# An antibody Fv against a DUF433 domain-containing protein

The target was a DUF433 domain-containing protein from a Hyphomicrobiales bacterium: MRLKKPGRPAALPQIVSNPGVMGGMWVLQGTRVPADTVLAEVQAGTSEAEIHRSYPSLPPRSVEACLLWESLGRP

The starting binder was an antibody Fv: VH: EVKLQQSGAELVKPGASVKLSCTASGFTSTNAFMHWVKQRPGQGLEWIGRIFVKNGNTKYDPKFQGKATITVDMYSNIAYLRLTSLTSEDTAVYYCGRTELNSADFLWGAGTTVTVSS VL: DIELTQSPSSVPVTLGESVSISCRSSTSLSSSRGFVILYWFLQRPGQSPQLLIYYVSDLLSGVSDRFSGSGSGTDFTLRISRVEAGDFGVYYCLQNLKQILTFGSGTKLEIK

Structure prediction before any mutation:
């Protein structure tokens, strides 16, 4: 028997731009870490675990959030 | 509960313009895209374009440039699609869609039928 | 412009059979960082589309695990095992690369 799972896909960390935070750069919400900084680490081949060690303020799943943000078309 | 509610059916004459609306309710954020999608009778889905609710930035499929204009009122969370110079090729169902910036989900409205007839 | 060509365009299926639906892209759908967003939707007659699969292979909560997605690069597949009456309709893939969305041409699943 197939059990039905509830809900829609789990929400990821928000990526936001506010004028008073890093001049309006897109950052992981609640941090000063730019989404583009995380993406540059991914491009360099840095593992997700190492990225979180280097930027400990990042919430869980921040790498996935940045990849999605880029793919959805950078607001 | 989250919901996209689209405006009612339109019967319009060739050459006219029409403005469709899509109201997003139950959402806690303006950090989202609103999309418009066209489907002619018996045909497939065609993406028209999208708008980012918080800042109004748009992107269009090139084939709809000059035909379609997408706008949004971020305070009421209503997205609009304006179609101009209507012809029989514009007869279709128009769906709105919503993608939150922090989710892979893609939520659909029920569609609005536009019929262009002499 | 990216084109998504689905095959077959139509397939008659007997209840309980399995079927595969192909979505082929004119260009690779991997981002420069290796990330792929490919959706699968089902549109039942008279209804709006509903999301089944995101990220190529991730099943939306509440969708039967009789559905599975796979693929990479330019070739993507939706598989439906043990087809049920509620599975009939038109299936669309959708890509979201470079901020332009493209729907696949559609595959109609119909009762044999």
């Amino acid at each position: 028997m197939r059990l039905k799972k509830p809900g829609r896909p789990a929400a990821l960390p928000q990526i936001v731009s506010n004028p008073g935070v890093m001049g309006g750069m897109w950052v992981l919400q609640g941090t000063r870490v730019p989404a583009d900084t995380v993406l540059a680490e991914v491009q360099a081949g840095t593992s997700e675990a190492e990225i979180h060690r280097s930027y400990p303020s990042l919430p869980p799943r921040s790498v996935e959030a940045c990849l999605l943000w880029e793919s959805l078309g950078r607001p | 509960e989250v919901k996209l509610q689209q405006s009612g059916a339109e019967l319009v004459k060739p050459g006219a313009s029409v403005k469709l609306s899509c109201t997003a309710s139950g959402f806690t954020s303006t950090n989202a895209f609103m999309h418009w999608v066209k489907q002619r009778p018996g045909q497939g889905l065609e993406w028209i374009g999208r708008i980012f609710v918080k800042n109004g930035n748009t992107k269009y499929d090139p084939k709809f440039q000059g035909k379609a204009t997408i706008t949004v009122d971020m305070y009421s969370n209503i997205a609009y699609l304006r179609l101009t110079s209507l012809t029989s090729e514009d007869t279709a169902v128009y769906y709105c869609g919503r993608t939150e910036l922090n989710s892979a989900d893609f939520l659909w409205g029920a569609g609005t039928t536009v019929t262009v007839s002499s | 412009d990216i084109e998504l060509t689905q095959s077959p365009s139509s397939v008659p299926v007997t209840l309980g059979e399995s079927v595969s639906i192909s979505c082929r892209s004119s260009t690779s759908l991997s981002s420069s960082r290796g990330f792929v967003i490919l959706y699968w939707f089902l549109q039942r007659p008279g209804q709006s589309p509903q999301l089944l699969i995101y990220y190529v292979s991730d099943l939306l909560s509440g969708v039967s695990d009789r559905f599975s997605g796979s693929g990479s690069g330019t070739d993507f597949t939706l598989r439906i095992s043990r087809v049920e009456a509620g599975d009939f309709g038109v299936y669309y893939c959708l890509q979201n690369l470079k901020q332009i969305l493209t729907f696949g041409s559609g595959t109609k699943l119909e009762i044999k």

The site joined the target's N-terminal loop (P6 to S17), a helix (E64 to L72) and the C-terminal tail (G73 to P75), with target W26 and the region around V42 alongside. In the starting design, VH met the loop and the tail, while VL lay along the helix and also reached the loop at target G7 to P9.

Binder residues are marked VH or VL and numbered sequentially along each chain, not by an antibody convention. Every structure and effect on binding below is a computed estimate, presumably reasonable but never measured.

## The light-chain loops and the heavy-chain face

Trial 1 introduced VL S32K+N96L+L97E, and the modelled interface improved. VL S32 had only grazed target Q43, whereas the lysine lay against target V42 and L67 and formed a salt bridge with E70. Lysine suits such a spot because its hydrocarbon stem can cover nonpolar surface while its tip reaches an acid. VL L96 kept the contact with target L72 and added S71, which VL E97 scarcely reached. Nearby, VL R33 traded target L39 and Q43 for V42 and the backbone of T46. The gain could not be assigned to one mutation, and all three entered the baseline, the best design so far.

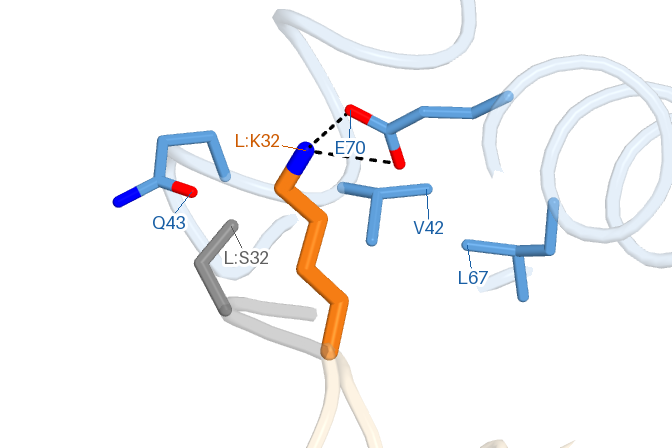
VL S32K near target V42, Q43, L67 and E70, with the old binder laid onto the new pose (old side chain gray, new orange, target blue). In every panel, a dashed line is a polar contact in that particular model; some don't hold up in repeat predictions, and the text doesn't count them.

Trial 2, VH F33T with VL F35L+Q99R, was much less likely to bind, by the model. VH F33 had rested on target L72 and P75, but threonine found no lasting partner. VL L35 still met target L67 and L68, and VL R99 extended from target G73 to R74. Loss of the aromatic ring was a plausible cause, although placing one arginine beside another may also have hurt. The baseline was kept.

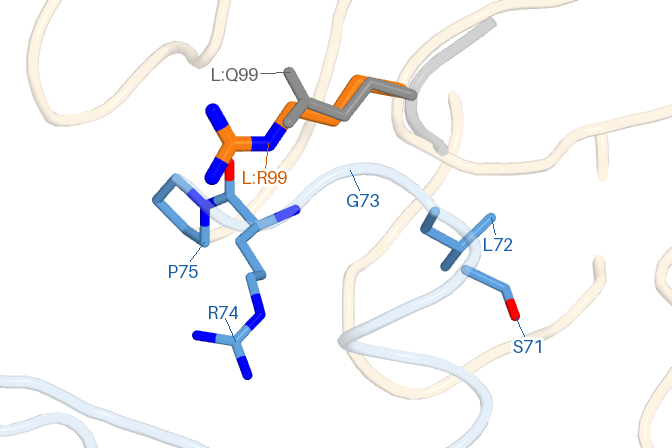
VL Q99R beside target S71 to P75.

In trial 3, VH K54P+E100T underperformed in silico and was discarded. Both original residues had been marginal, VH K54 near target S17 and N18, and VH E100 near target L72. Nevertheless the binder shifted, VH N31 lost its hydrogen bonds to target Q14 and I15, and VH F33 left target L72. Proline restricts the backbone and may have reshaped CDR-H2, but its effect was not isolated.

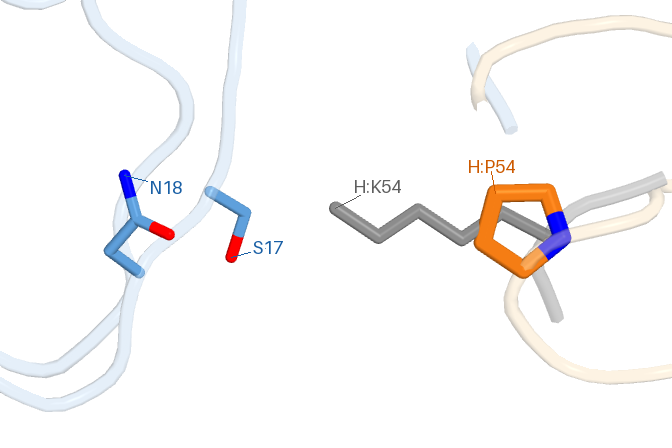
VH K54P with target S17 and N18.

Trial 4 combined VH F52Q+N102D+L107G, which was predicted to be very harmful. In the baseline, VH F52 covered target W26 and P75, VH N102 hydrogen-bonded to the backbone of target L12, and VH L107 skimmed target R8. The variant could not be placed reliably, so its contacts were unknown. Chemically, glutamine offers less nonpolar surface than phenylalanine, aspartate lacks asparagine's side-chain hydrogen-bond donor, and glycine loosens a loop. None was retained.

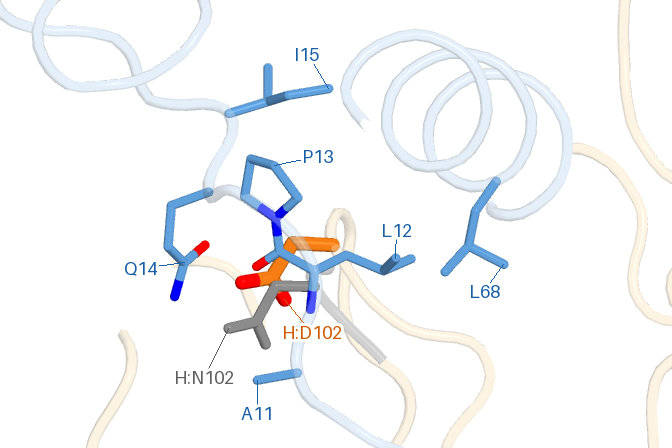
VH N102D, laid onto the earlier pose, with target A11 to I15 and L68.

Trial 5 made VL F35L alone, and the modelled interaction stayed about the same. Leucine held target L67 but lost L68, and VL I37 slipped off target S71. The ring thus seemed dispensable, which pointed toward the other mutations as the source of the loss in trial 2. The baseline kept its phenylalanine.

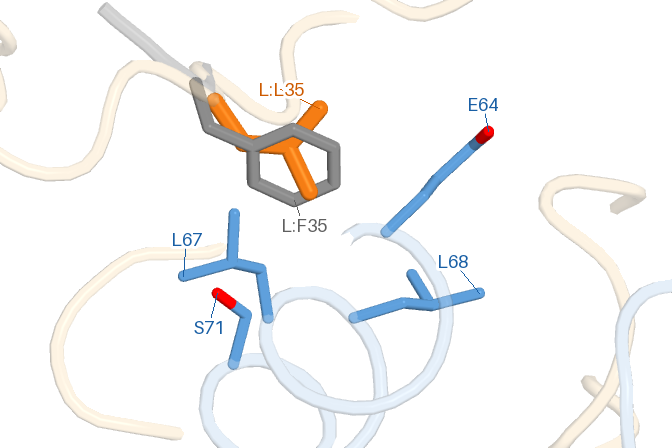
VL F35L against target E64, L67, L68 and S71.

## CDR-H3 and the target's N-terminal loop

With VH S103F+A104F in trial 6, the modelled interface deteriorated sharply. The serine had made only glancing contacts, and the alanine had sat on target P9. VH F103 now reached target A11, and VH F104 met target P9, L12 and L68. However, hydrogen bonds from VH N31 to target Q14 and from VL Y55 to target E64 disappeared. The added bulk may have gained local packing at the expense of fit elsewhere, and the pair was dropped.

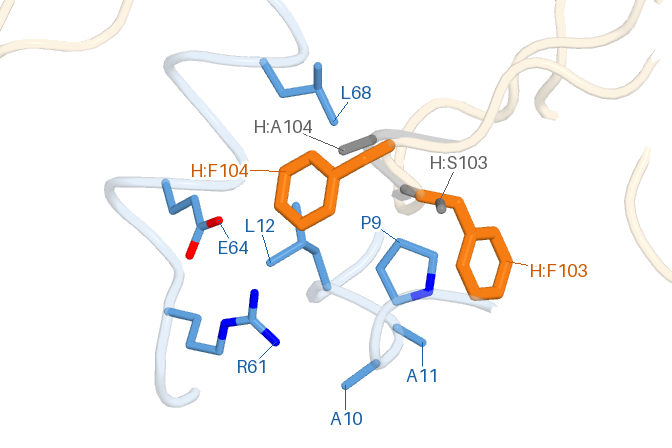
VH S103F+A104F among target P9 to L12, R61, E64 and L68.

Trial 7 paired VH D105L with VL K98G and fell far below the baseline in silico. VH D105 had lain against target R8 and P9, forming a salt bridge with the arginine. Leucine, similar in size but uncharged, held neither. VL position 98 was peripheral before and after, so the lost charge pair was the likelier explanation.

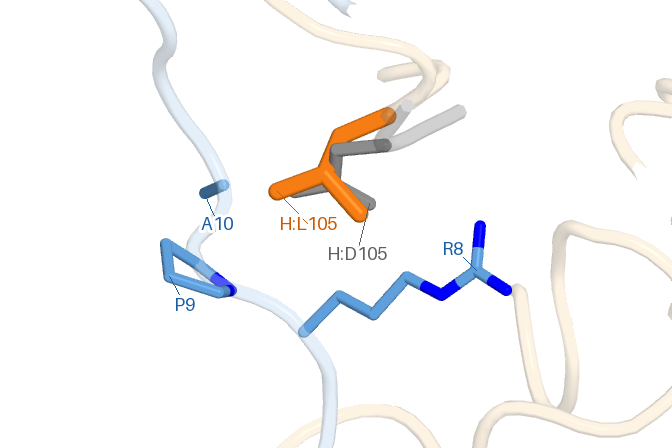
VH D105L near target R8, P9 and A10.

In trial 8, VH T99I+D105M with VL K32H made the modelled interaction much weaker. VH I99 preserved the contact with target L72, and VH M105 still lay on target R8 and P9, though without a salt bridge. VL H32 gave up the lysine's packing and its bridge to target E70. Shape alone apparently could not replace these charge pairs, although their separate contributions remained unknown. The baseline stood.

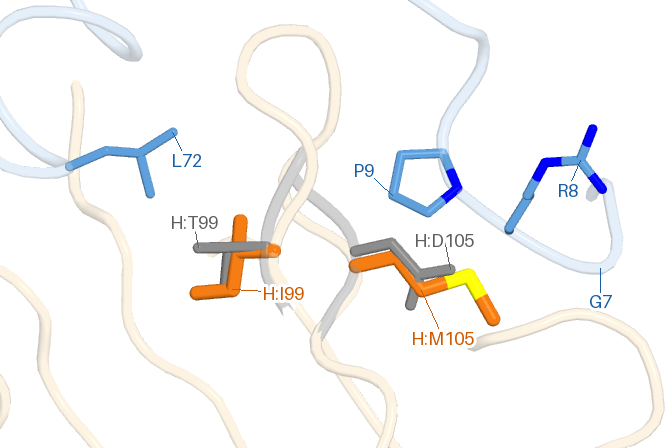
VH T99I+D105M with target G7, R8, P9 and L72.

Trial 9 tested the framework mutation VL Y54F, which the model judged far less likely to bind. The tyrosine had rested on target P9, whereas phenylalanine met R8 in a shifted pose. Hydrogen bonds from VH N31 to target Q14 and I15, and from the VH N102 side chain to target L12, were lost. Only a hydroxyl had been removed, and it had shown no hydrogen bond to the target, so the contacts did not explain the rearrangement. Tyrosine stayed.

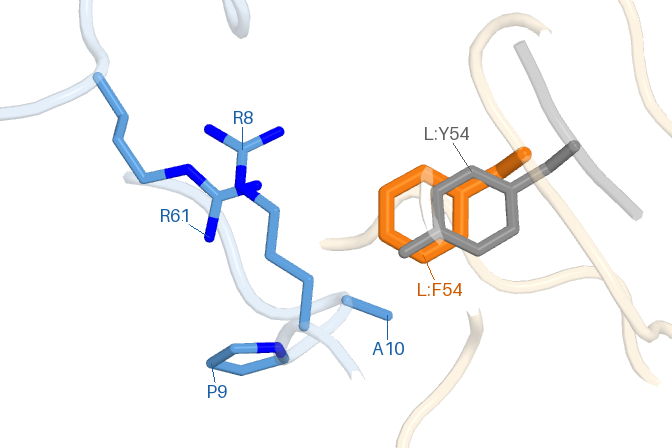
VL Y54F beside target R8, P9, A10 and R61.

Trial 10, VH S103G with VL F35L+N96I relative to the starting sequence (VL L96I on the baseline), underperformed severely in silico and was set aside. No dependable arrangement of the complex emerged. Because VL F35L had been tolerated alone, suspicion fell on the other mutations or their combination. Glycine might have made CDR-H3 too flexible, and beta-branched isoleucine might have fitted poorly where VL L96 had met target S71 and L72.

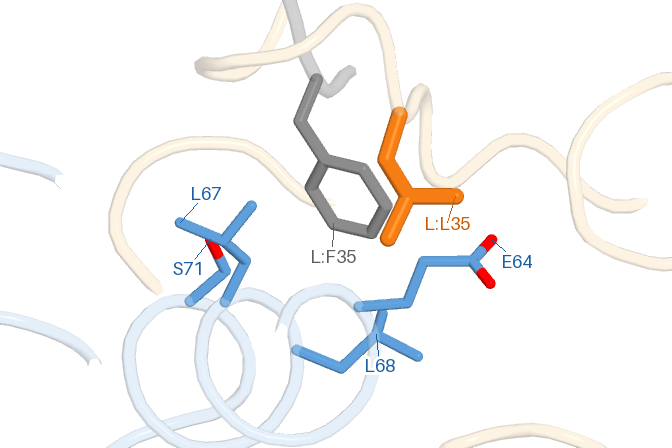
VL F35L with target E64, L67, L68 and S71.

Trial 11, VH S103L, was predicted to be helpful and became the baseline. Where serine had only brushed target P9, L12 and L68, leucine settled against L68. The binder moved, so that VH R50 hydrogen-bonded to the backbone of target L72 and VH K54 met target W26, while VH N31 lost target Q14 and VH L101 lost target W69. A moderately large nonpolar side chain probably suited these hydrophobic surroundings. Phenylalanine and glycine had been tried here only alongside other mutations, so the size preference remained tentative.

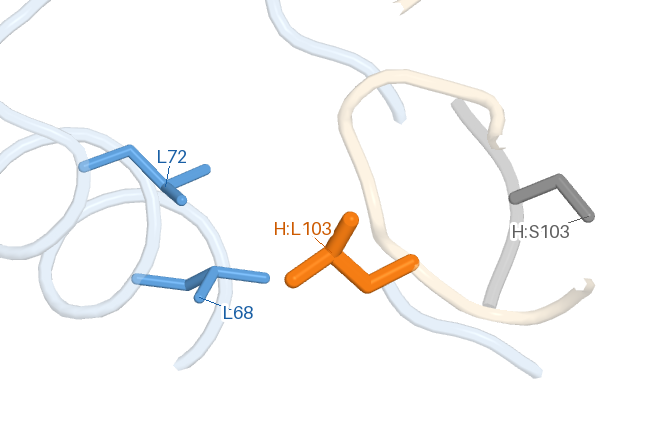
VH S103L near target L68 and L72, with the old binder laid onto the new pose.

## Around the helix end and the C-terminal tail

In trial 12, VL K98N+Q99G strengthened the modelled interaction, and both were carried forward. VL K98 had lacked a stable contact, and VL Q99 had leaned on target L72 and G73. Both replacements formed main-chain hydrogen bonds with the backbone of target S71. Glycine's small size and conformational freedom may have let CDR-L3 approach the helix end, though neither mutation was tested alone. The pose moved again, restoring the contacts of VH N31 with target Q14 and VH L101 with target W69, and undoing those just gained by VH R50 and K54.

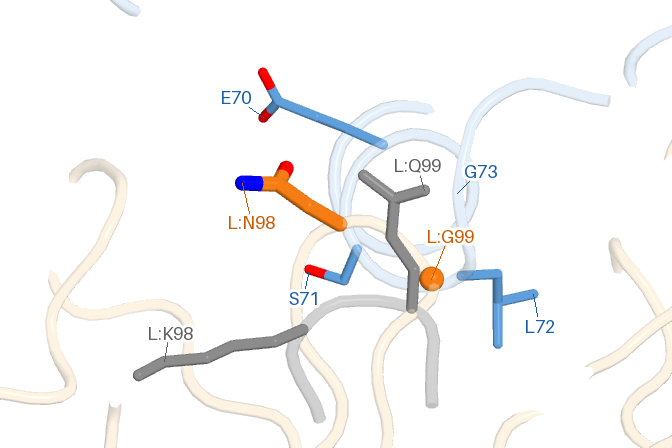
VL K98N+Q99G beside target E70 to G73.

Trial 13 brought together VH L101A+D105G and VL F35R, and the modelled interface deteriorated greatly. Alanine fell short of target W69 and P75, which VH L101 had covered, and glycine abandoned target R8 and P9. VL R35 exchanged packing on target L67 and L68 for a salt bridge with E64, but also approached the like charge of target R61. In the shifted pose, the new bridge evidently did not offset the losses, and the variant was rejected.

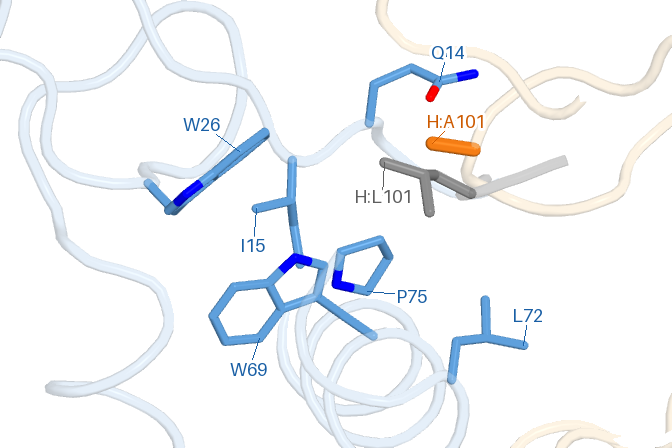
VH L101A among target Q14, I15, W26, W69, L72 and P75.

Trial 14, VH F33I+F52M+N55K, was predicted to be strongly harmful. VH I33 retained target L72 and P75 but lost G73, while VH M52 retained target P75 but lost W26. VH K55 reached that tryptophan, which the asparagine had only skirted. Since both phenylalanine replacements were still hydrophobic, the result suggested a preference for broad, flat rings here, although the lysine could have contributed. The baseline was unchanged.

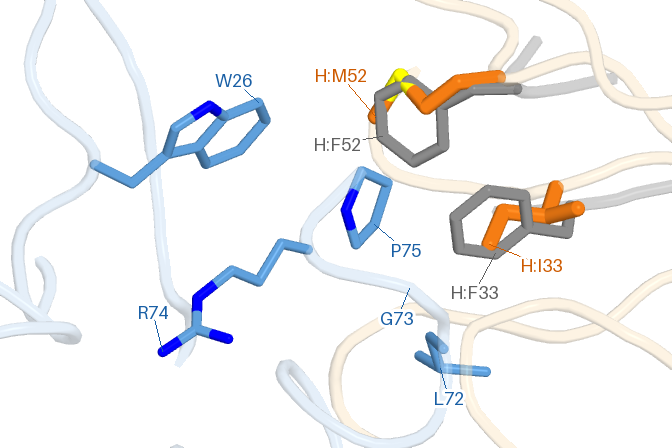
VH F33I+F52M with target W26 and L72 to P75.

VH K54L, in trial 15, was predicted to be harmless but offered no gain and was not adopted. The lysine had hovered at target S17, and leucine made no persistent contact, as might be expected at the rim of a site. A salt bridge appeared between VH E100 and target R8 without any evident net benefit.

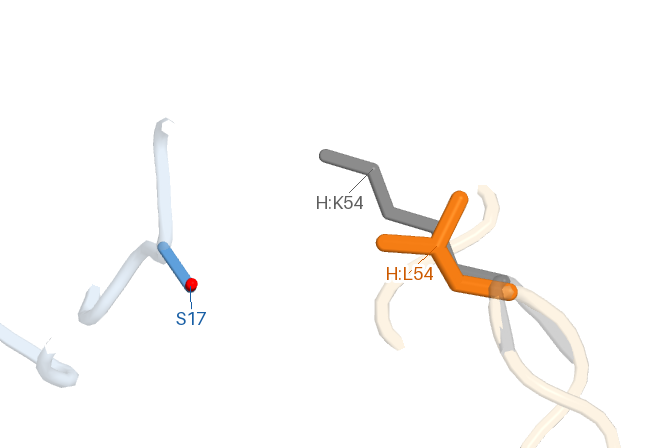
VH K54L near target S17.

In trial 16, VH N57S performed on a par with the baseline in silico. Asparagine and serine each made only slight contact with target P75, so exchanging one small polar residue for another probably altered little. Asparagine was retained.

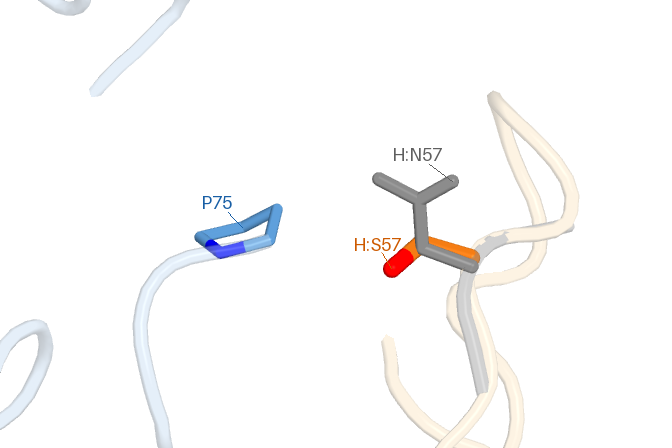
VH N57S near target P75.

## The interface as a whole

The best design came from trial 12 and was, by the model, far more likely to bind than the start, with a confidently predicted interface. It carried VH S103L and VL S32K+N96L+L97E+K98N+Q99G.

Its sequence was: VH: EVKLQQSGAELVKPGASVKLSCTASGFTSTNAFMHWVKQRPGQGLEWIGRIFVKNGNTKYDPKFQGKATITVDMYSNIAYLRLTSLTSEDTAVYYCGRTELNLADFLWGAGTTVTVSS VL: DIELTQSPSSVPVTLGESVSISCRSSTSLSSKRGFVILYWFLQRPGQSPQLLIYYVSDLLSGVSDRFSGSGSGTDFTLRISRVEAGDFGVYYCLQLENGILTFGSGTKLEIK

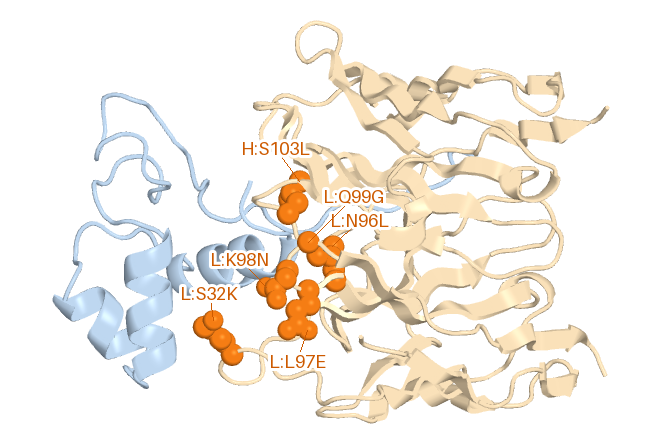
The final complex, with the target pale blue, the binder pale orange and side chains that differ from the start as orange spheres.

Along the target's N-terminal loop, the predictions favored an acid at VH 105 opposite target R8, tyrosine at VL 54 on target P9, and hydrogen-bonding asparagines at VH 31 and 102. They preferred leucine to serine at VH 103, which finally lay against target A11 rather than L68. Around target W26, W69 and P75, they favored aromatic VH F33 and F52 together with aliphatic VH L101.

Along the helix, the favored design placed lysine at VL 32 beside target E70, nonpolar side chains at VL 35, 37 and 96, and an asparagine-glycine pair at VL 98 and 99 whose backbone reached target S71. Only the preferences at VL 54 and VH 103 were isolated by single mutations; the rest were inferred from combinations and contacts. VL F35L, VH K54L and VH N57S were each tolerated.

The predictions disfavored removing the VL Y54 hydroxyl, as well as combinations that neutralized VH D105, stripped the aromatic rings from VH 33 or 52, put proline at VH 54, or placed adjacent phenylalanines at VH 103 and 104.